Engineer: The target is an archaeal DUF424 family protein.

Target sequence: MISVQFHENVVSLCDSELIGKTFEEGKHFLVVSEIFYRGEEMNKKKVIEVLKNAISINLVGKKTIAIALEEGFIQKKDIIHIQGVPHVQIYAF

Starting binder sequence: QPRPYNQLLDPEFIRELAKEIKKGGKKFTPPAAVYNSPELILLAALFARLIRKMSLEEVKEKVLEKAPEEYKEVVEEFFEKFKEALAQ

A model of the two together, with the target as the first chain:
């Protein structure tokens, strides 16, 4: 399942099992905080609809990012990995 | 006292952000320090929403209004350096 939280200017989408975890590698810290990432549990169809309407996005996890990549919302160059966990942040003008 | 968010003041980040905005680009990726801080994520998203809708001074005022007190100094310095980068 994918947890989706709507913030005023950004939508977070996160593989639900990663919420509450911290990943660290080199200069990168990814804290998958409940306050920011926990929201409505969504299937692939709903996630695609959310991404179609999103402006700025914050994505965490293999399942979430696979959907966004397959559907063309992100490119491979947008993805960083922290302890094997893929993460995307795009802030759109 | 010192915070890891000094990456917001990284000259290369600021230069690339200014370049992206001047060329009519559509997006940016923040420096690593933001990954740790929901507050900085929200400020970055706010900056992105406003930067092409009003003057730089107006954007600065709105971002500072939302910034936690401990971030206000680095945000002020970011806008000073960003303004210089836009002028180049």
């Amino acid at each position: 399942m994918i947890s989706v939280q709507f913030h005023e200017n950004v939508v977070s989408l996160c593989d639900s099992e990663l919420i509450g975890k911290t990943f660290e590698e080199g200069k990168h810290f990814l804290v998958v905080s409940e306050i920011f990432y926990r929201g409505e549990e969504m299937n692939k169809k709903k996630v695609i609809e959310v991404l179609k309407n999103a402006i700025s996005i914050n994505l965490v996890g293999k399942k979430t990012i696979a959907i966004a990549l397959e559907e063309g919302f992100i490119q491979k160059k947008d993805i960083i990995h922290i302890q094997g966990v893929p993460h995307v942040q795009i802030y759109a003008f | 006292q010192p915070r890891p968010y000094n990456q917001l003041l990284d000259p290369e980040f600021i230069r690339e952000l200014a370049k992206e905005i001047k060329k009519g680009g559509k997006k940016f990726t923040p420096p690593a320090a933001v990954y740790n801080s929901p507050e900085l994520i929200l400020l970055a998203a706010l900056f992105a929403r406003l930067i092409r809708k009003m003057s730089l001074e107006e954007v600065k005022e709105k971002v500072l209004e939302k910034a936690p007190e401990e971030y206000k100094e680095v945000v002020e310095e970011f806008f000073e350096k960003f303004k210089e980068a836009l002028a180049q």

Analyst: All the structures and binding changes here are computed predictions, not measurements.

Engineer: If A45L, in the binder's second helix, were the only difference from the starting sequence, would binding remain the same?

Analyst: No, it is predicted to fall sharply. A45 sits against the target's N9, V10 and Y91, and leucine keeps only Y91. The binder's K27 also loses target I90. The spot probably has too little room for a larger side chain, so the starting design remains the parent sequence, on which the next trial builds.

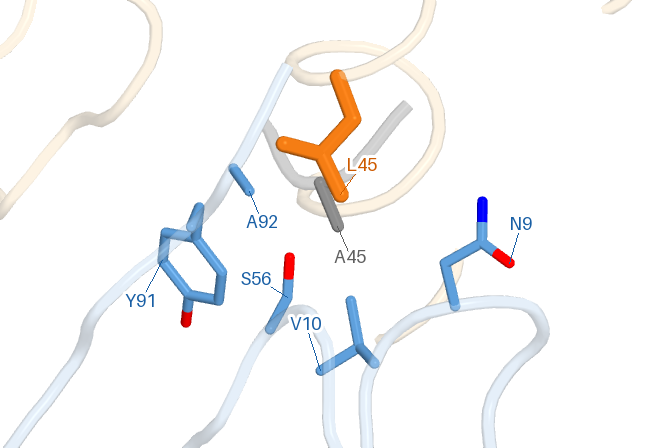
A45L, with the old side chain in gray, the new one in orange, and target residues including N9, V10 and Y91 in blue. Only one of the repeated predictions is pictured each time, with dashes for its possible hydrogen bonds; a bond that most other predictions lack is treated as absent in the text.

Engineer: Is the P30T loop variant a poorer binder than the parent sequence?

Analyst: No, it is predicted to be about equivalent. Proline rests on the target's Q89 and Y91. Threonine keeps Y91 and makes a backbone hydrogen bond with Q89, while the binder's T29 moves its hydrogen bond from Q89 to target D78. These changes may cancel out, and P30 stays.

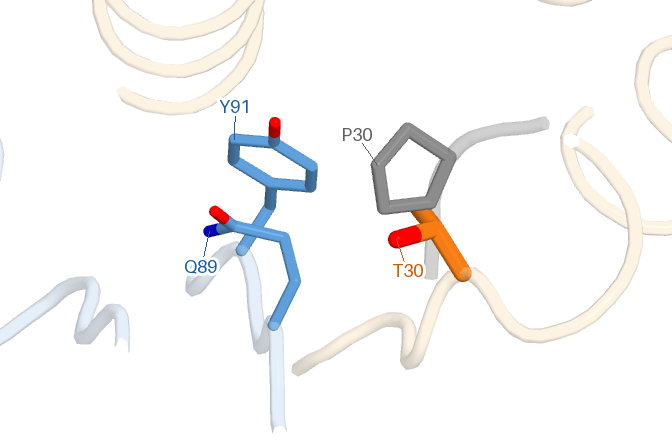
P30T beside target Q89 and Y91.

Engineer: How would binding shift if the second helix took on R49A?

Analyst: It is predicted to strengthen. Arginine lies against the target's N9 and I55, whereas alanine has no steady contact. The binder repositions, bringing its L40 onto target F36 and its A44 onto target H7 and V10. Removing a long, charged side chain may let the helix settle better. R49A joins the parent sequence.

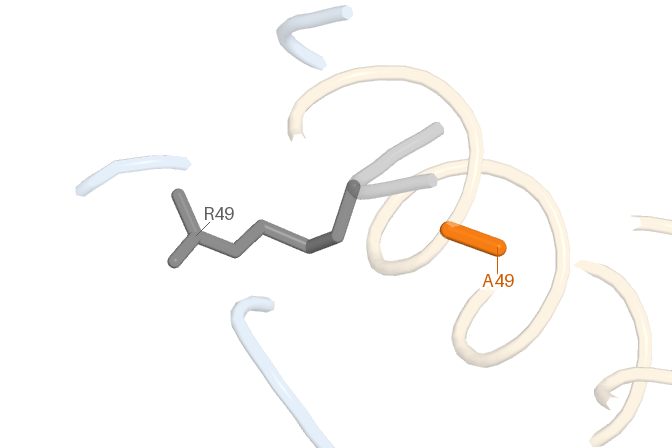
R49A, with the old binder laid onto the new pose and no target residue near enough to draw.

Engineer: Can you tell me how binding shifts, if at all, with L40K in that helix?

Analyst: The prediction shifts downward. Leucine contacts the target's F36. Lysine keeps that contact, reaches target Y37 and hydrogen bonds to the backbone of target V31. The cost of placing a charge in aromatic surroundings probably outweighs those gains, so L40 is kept.

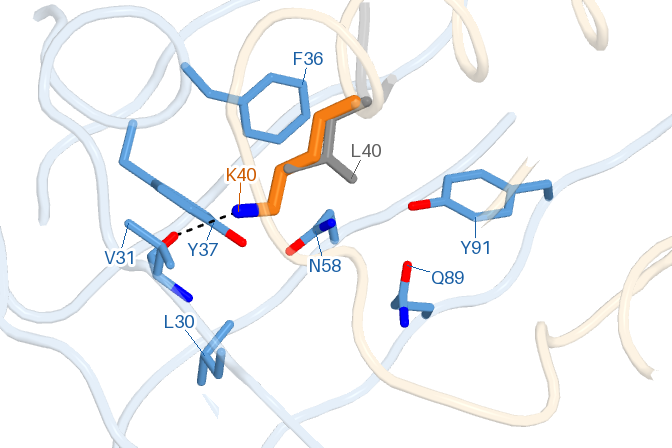
L40K among target residues including V31, F36 and Y37.

Engineer: With F47Y, also in the second helix, as the only substitution, would binding stay the same?

Analyst: No, a large decrease is predicted. Either ring lies against the target's Y91 and F93, so the contacts don't explain the size of the loss. The added hydroxyl might be buried without a partner. F47 stays.

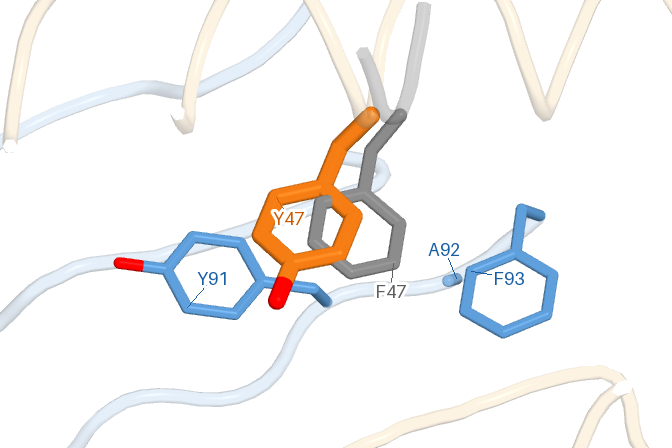
F47Y with target Y91, A92 and F93.

Engineer: Does the K26R loop variant bind less well than the parent sequence?

Analyst: No, its computed binding is about the same. Lysine and arginine make the same backbone-to-backbone hydrogen bond with the target's F93. That bond needs no particular side chain, and the positive charge is conserved, which probably explains the tolerance. The parent sequence keeps K26.

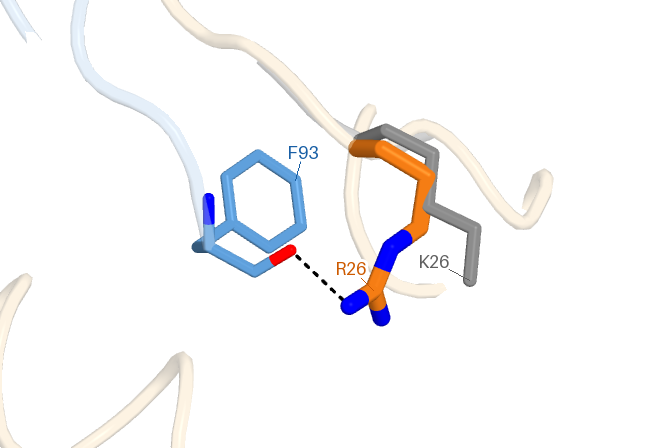
K26R next to target F93.

Engineer: What would happen to binding with Y35W, in the loop before the second helix?

Analyst: It is expected to weaken. Tyrosine leans on the target's F29, but tryptophan meets target Y91 instead and the pose changes. The binder's E20, L40 and A44 lose target F93, F36 and H7, respectively, although other contacts form. The larger ring may not fit the old arrangement, and Y35 stays.

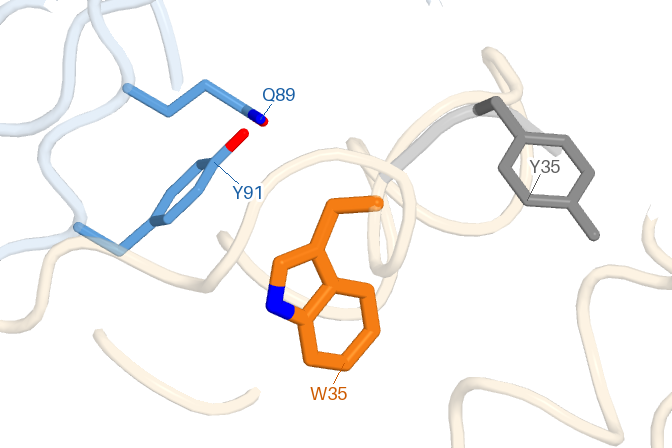
Y35W near target Q89 and Y91, with the old binder laid onto the new pose.

Engineer: How does binding move, if at all, with I51L in the second helix?

Analyst: It moves downward in the prediction. Isoleucine touches the target's A92 and F93, while leucine keeps only F93, and the binder shifts. The two side chains are the same size, so the position of the branch seems to matter. I51 is retained.

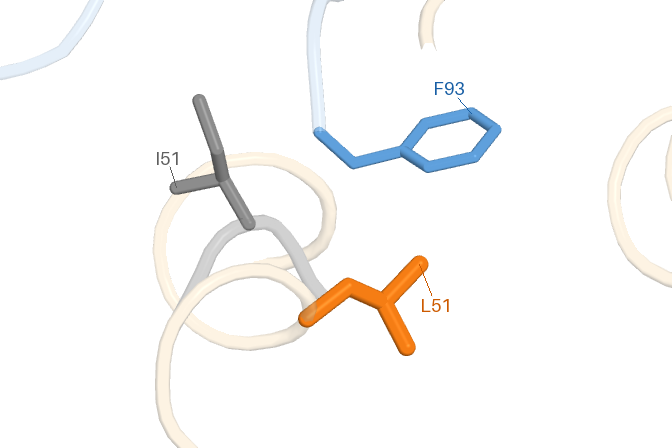
I51L beside target F93, with the old binder laid onto the new pose.

Engineer: If A45E were the only change to the parent sequence, would binding hold steady?

Analyst: No, it is predicted to decrease. In the current pose, this helix alanine only grazes the target's E8. Glutamate puts a negative charge beside E8, and the salt bridge from the binder's K66 to E8 disappears. Repulsion is a likely cause, and together with A45L this suggests the position needs to stay small. A45 remains.

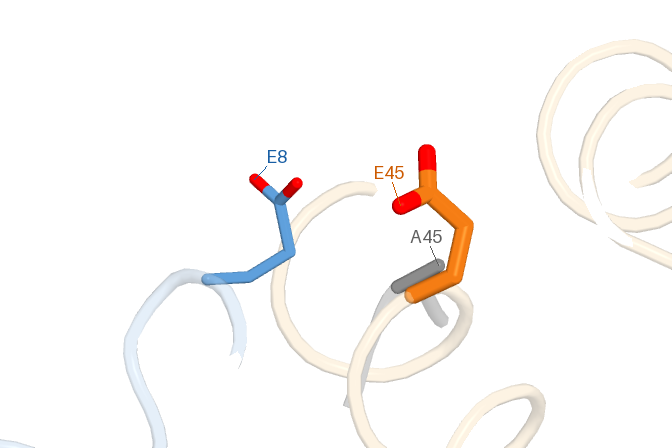
A45E next to target E8.

Engineer: Is the L40V variant a poorer binder than the parent sequence?

Analyst: Yes, it is predicted to be far poorer. Valine still touches the target's F36 from the second helix, as leucine does, and the binder's L50 loses target F93. That hardly explains so large a drop. Taken with L40K, it suggests a need for both leucine's reach and its nonpolar character. L40 stays.

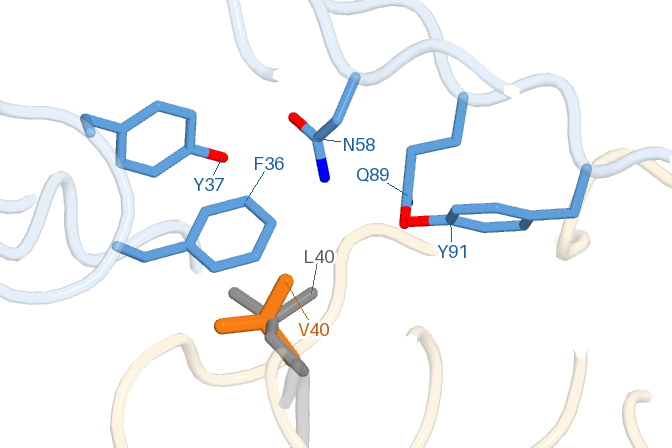
L40V among target residues including F36, Y37 and Y91.

Engineer: How would binding respond to R52K in the second helix?

Analyst: It is predicted to strengthen. Arginine has no stable contact, whereas lysine lies against the target's F93, perhaps using its hydrocarbon stem. The pose also shifts: the binder's Q7 hydrogen bonds to target Q89 and its L17 meets F93, while its L40 leaves target F36. The benefit may come from this wider rearrangement. R52K is carried forward with R49A.

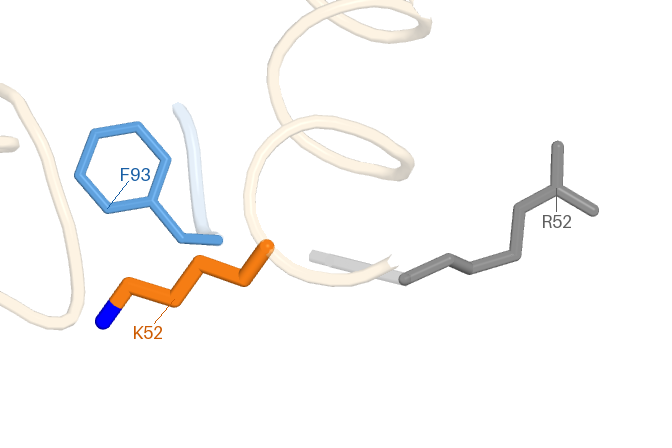
R52K beside target F93, with the old binder laid onto the new pose.

Engineer: Can you say whether binding shifts with L42K, earlier in that helix?

Analyst: Computed binding shifts downward. Both side chains contact the target's H7 and F36, but with lysine the binder's Q7, E12 and E20 lose target Q89, K27 and F93, respectively. A charge probably suits those neighboring rings less well than leucine does. L42 is kept.

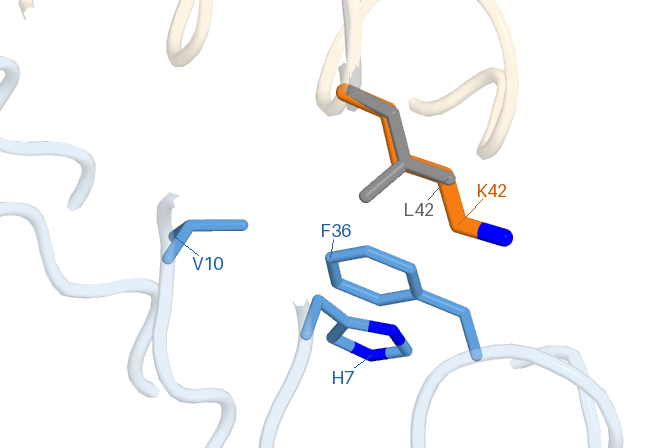
L42K with target H7, V10 and F36.

Engineer: Would binding be unchanged if the loop substitution A33G were the only difference?

Analyst: No, it is expected to decrease. The alanine's backbone hydrogen bonds to the target's H28 and to the backbone of target F29. Glycine keeps only the H28 bond, and the binder's E12 and A32 lose target K27. Its extra flexibility may loosen the loop, so A33 stays.

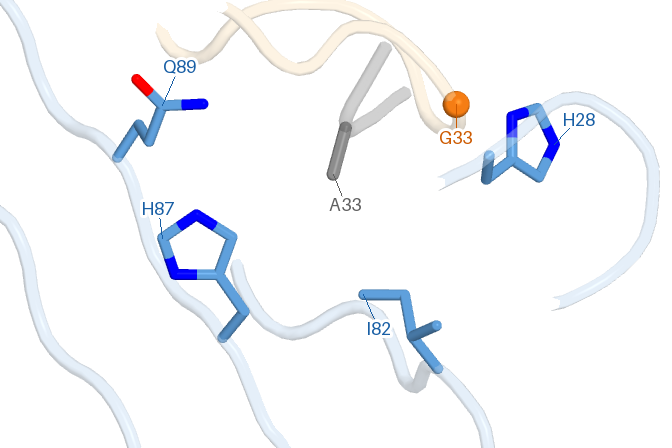
A33G with target H28, I82, H87 and Q89.

Engineer: Is the R3P variant, changed in the binder's N-terminal loop, a weaker binder?

Analyst: No, the prediction is about level. Arginine only brushes the target's F29, and proline has no lasting contact, so there seems little to lose. A new salt bridge from binder D10 to target K27 brings no clear benefit. The parent sequence keeps R3.

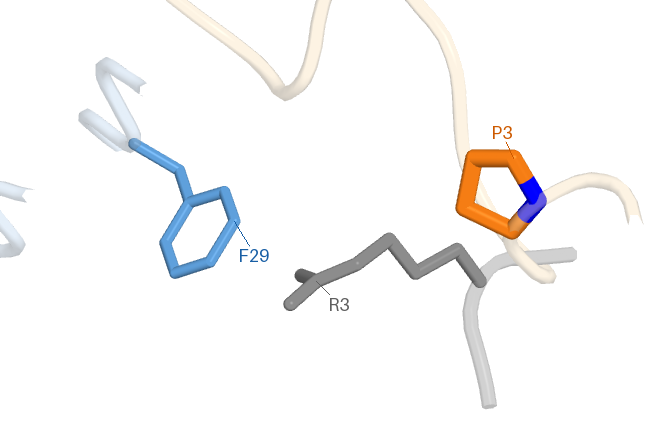
R3P near target F29.

Engineer: How would binding change if the binder took on the loop substitution A32D?

Analyst: It is predicted to weaken. Aspartate keeps alanine's contact with the target's K27 and adds a backbone hydrogen bond to target H28. However, the binder's A33 loses its own bond to H28, and its E12 loses the salt bridge to target K27. The aspartate may disrupt more than it adds, and A32 stays.

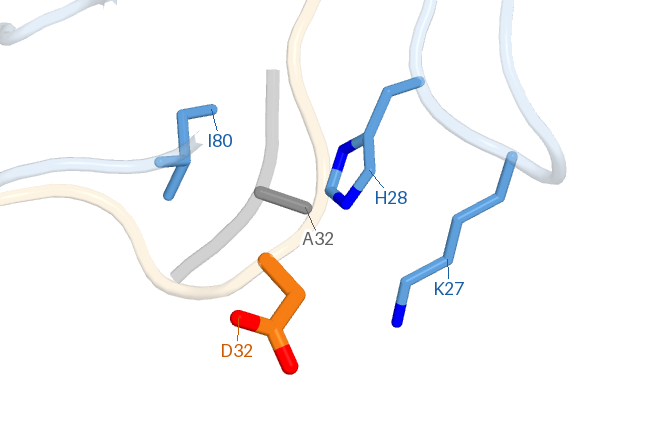
A32D with target K27, H28 and I80.

Engineer: Which way does binding go, if either, with A33F?

Analyst: Steeply downward, according to the prediction. Phenylalanine contacts the target's Q89, but alanine's backbone bonds to target H28 and F29 are gone, as is the bond from binder Q7 to Q89. The bulky ring probably displaces the loop. The substitution is not kept.

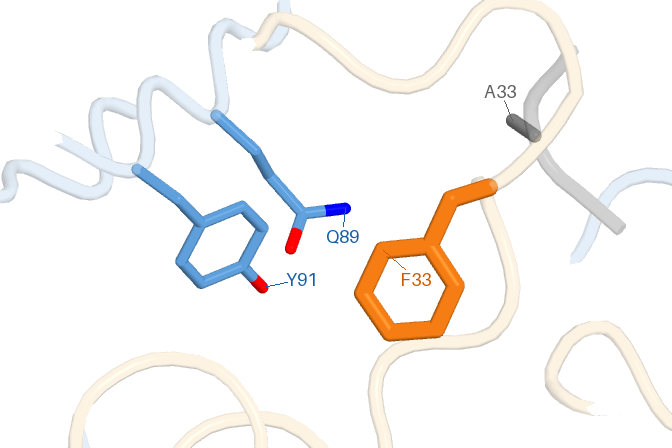
A33F near target Q89 and Y91, with the old binder laid onto the new pose.

Engineer: Which design comes out best overall?

Analyst: The one carrying R49A and R52K, which is predicted to bind far better than the starting design, with a confidently modelled interface.

Its sequence: QPRPYNQLLDPEFIRELAKEIKKGGKKFTPPAAVYNSPELILLAALFAALIKKMSLEEVKEKVLEKAPEEYKEVVEEFFEKFKEALAQ

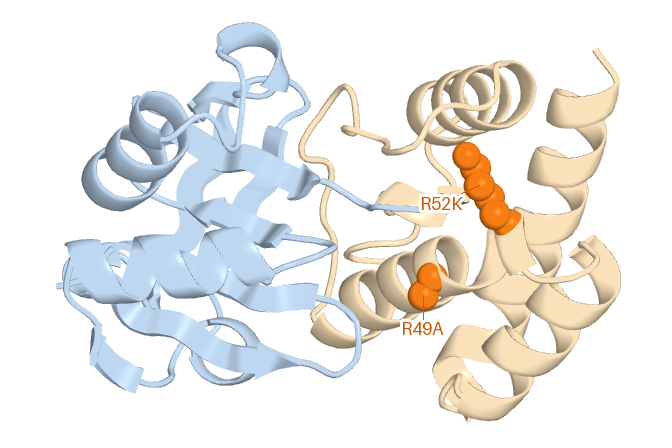
The final complex, with the target in pale blue, the binder in pale orange, and the side chains changed by R49A and R52K as orange spheres.

Engineer: What does this target want from a binder?

Analyst: The predictions favor close nonpolar packing around its aromatic residues. Target F93 is met by the binder's L17, I21, F28, I51 and K52, target Y91 by the binder's P30, A44, A45 and A48, and target F36 by the binder's P38, I41 and L42. Backbone hydrogen bonds join binder K26, F28 and A33 to target F93, Y91 and F29, respectively, and salt bridges join binder E12 and K66 to target K27 and E8.

On the binder's second helix, they favor alanine at 45 and 49, lysine at 52, leucine at 40 and 42, phenylalanine at 47 and isoleucine at 51. In the preceding loop, they favor alanine at 32 and 33 and tyrosine at 35. The substitutions tried at 3, 26 and 30 make little difference.

They argue against charge at 32, 40, 42 or 45, extra bulk at 33, 35 or 45, and glycine at 33. Even conservative substitutions such as L40V, F47Y and I51L lower predicted binding, which suggests that a side chain's exact shape matters here as well as its chemical class.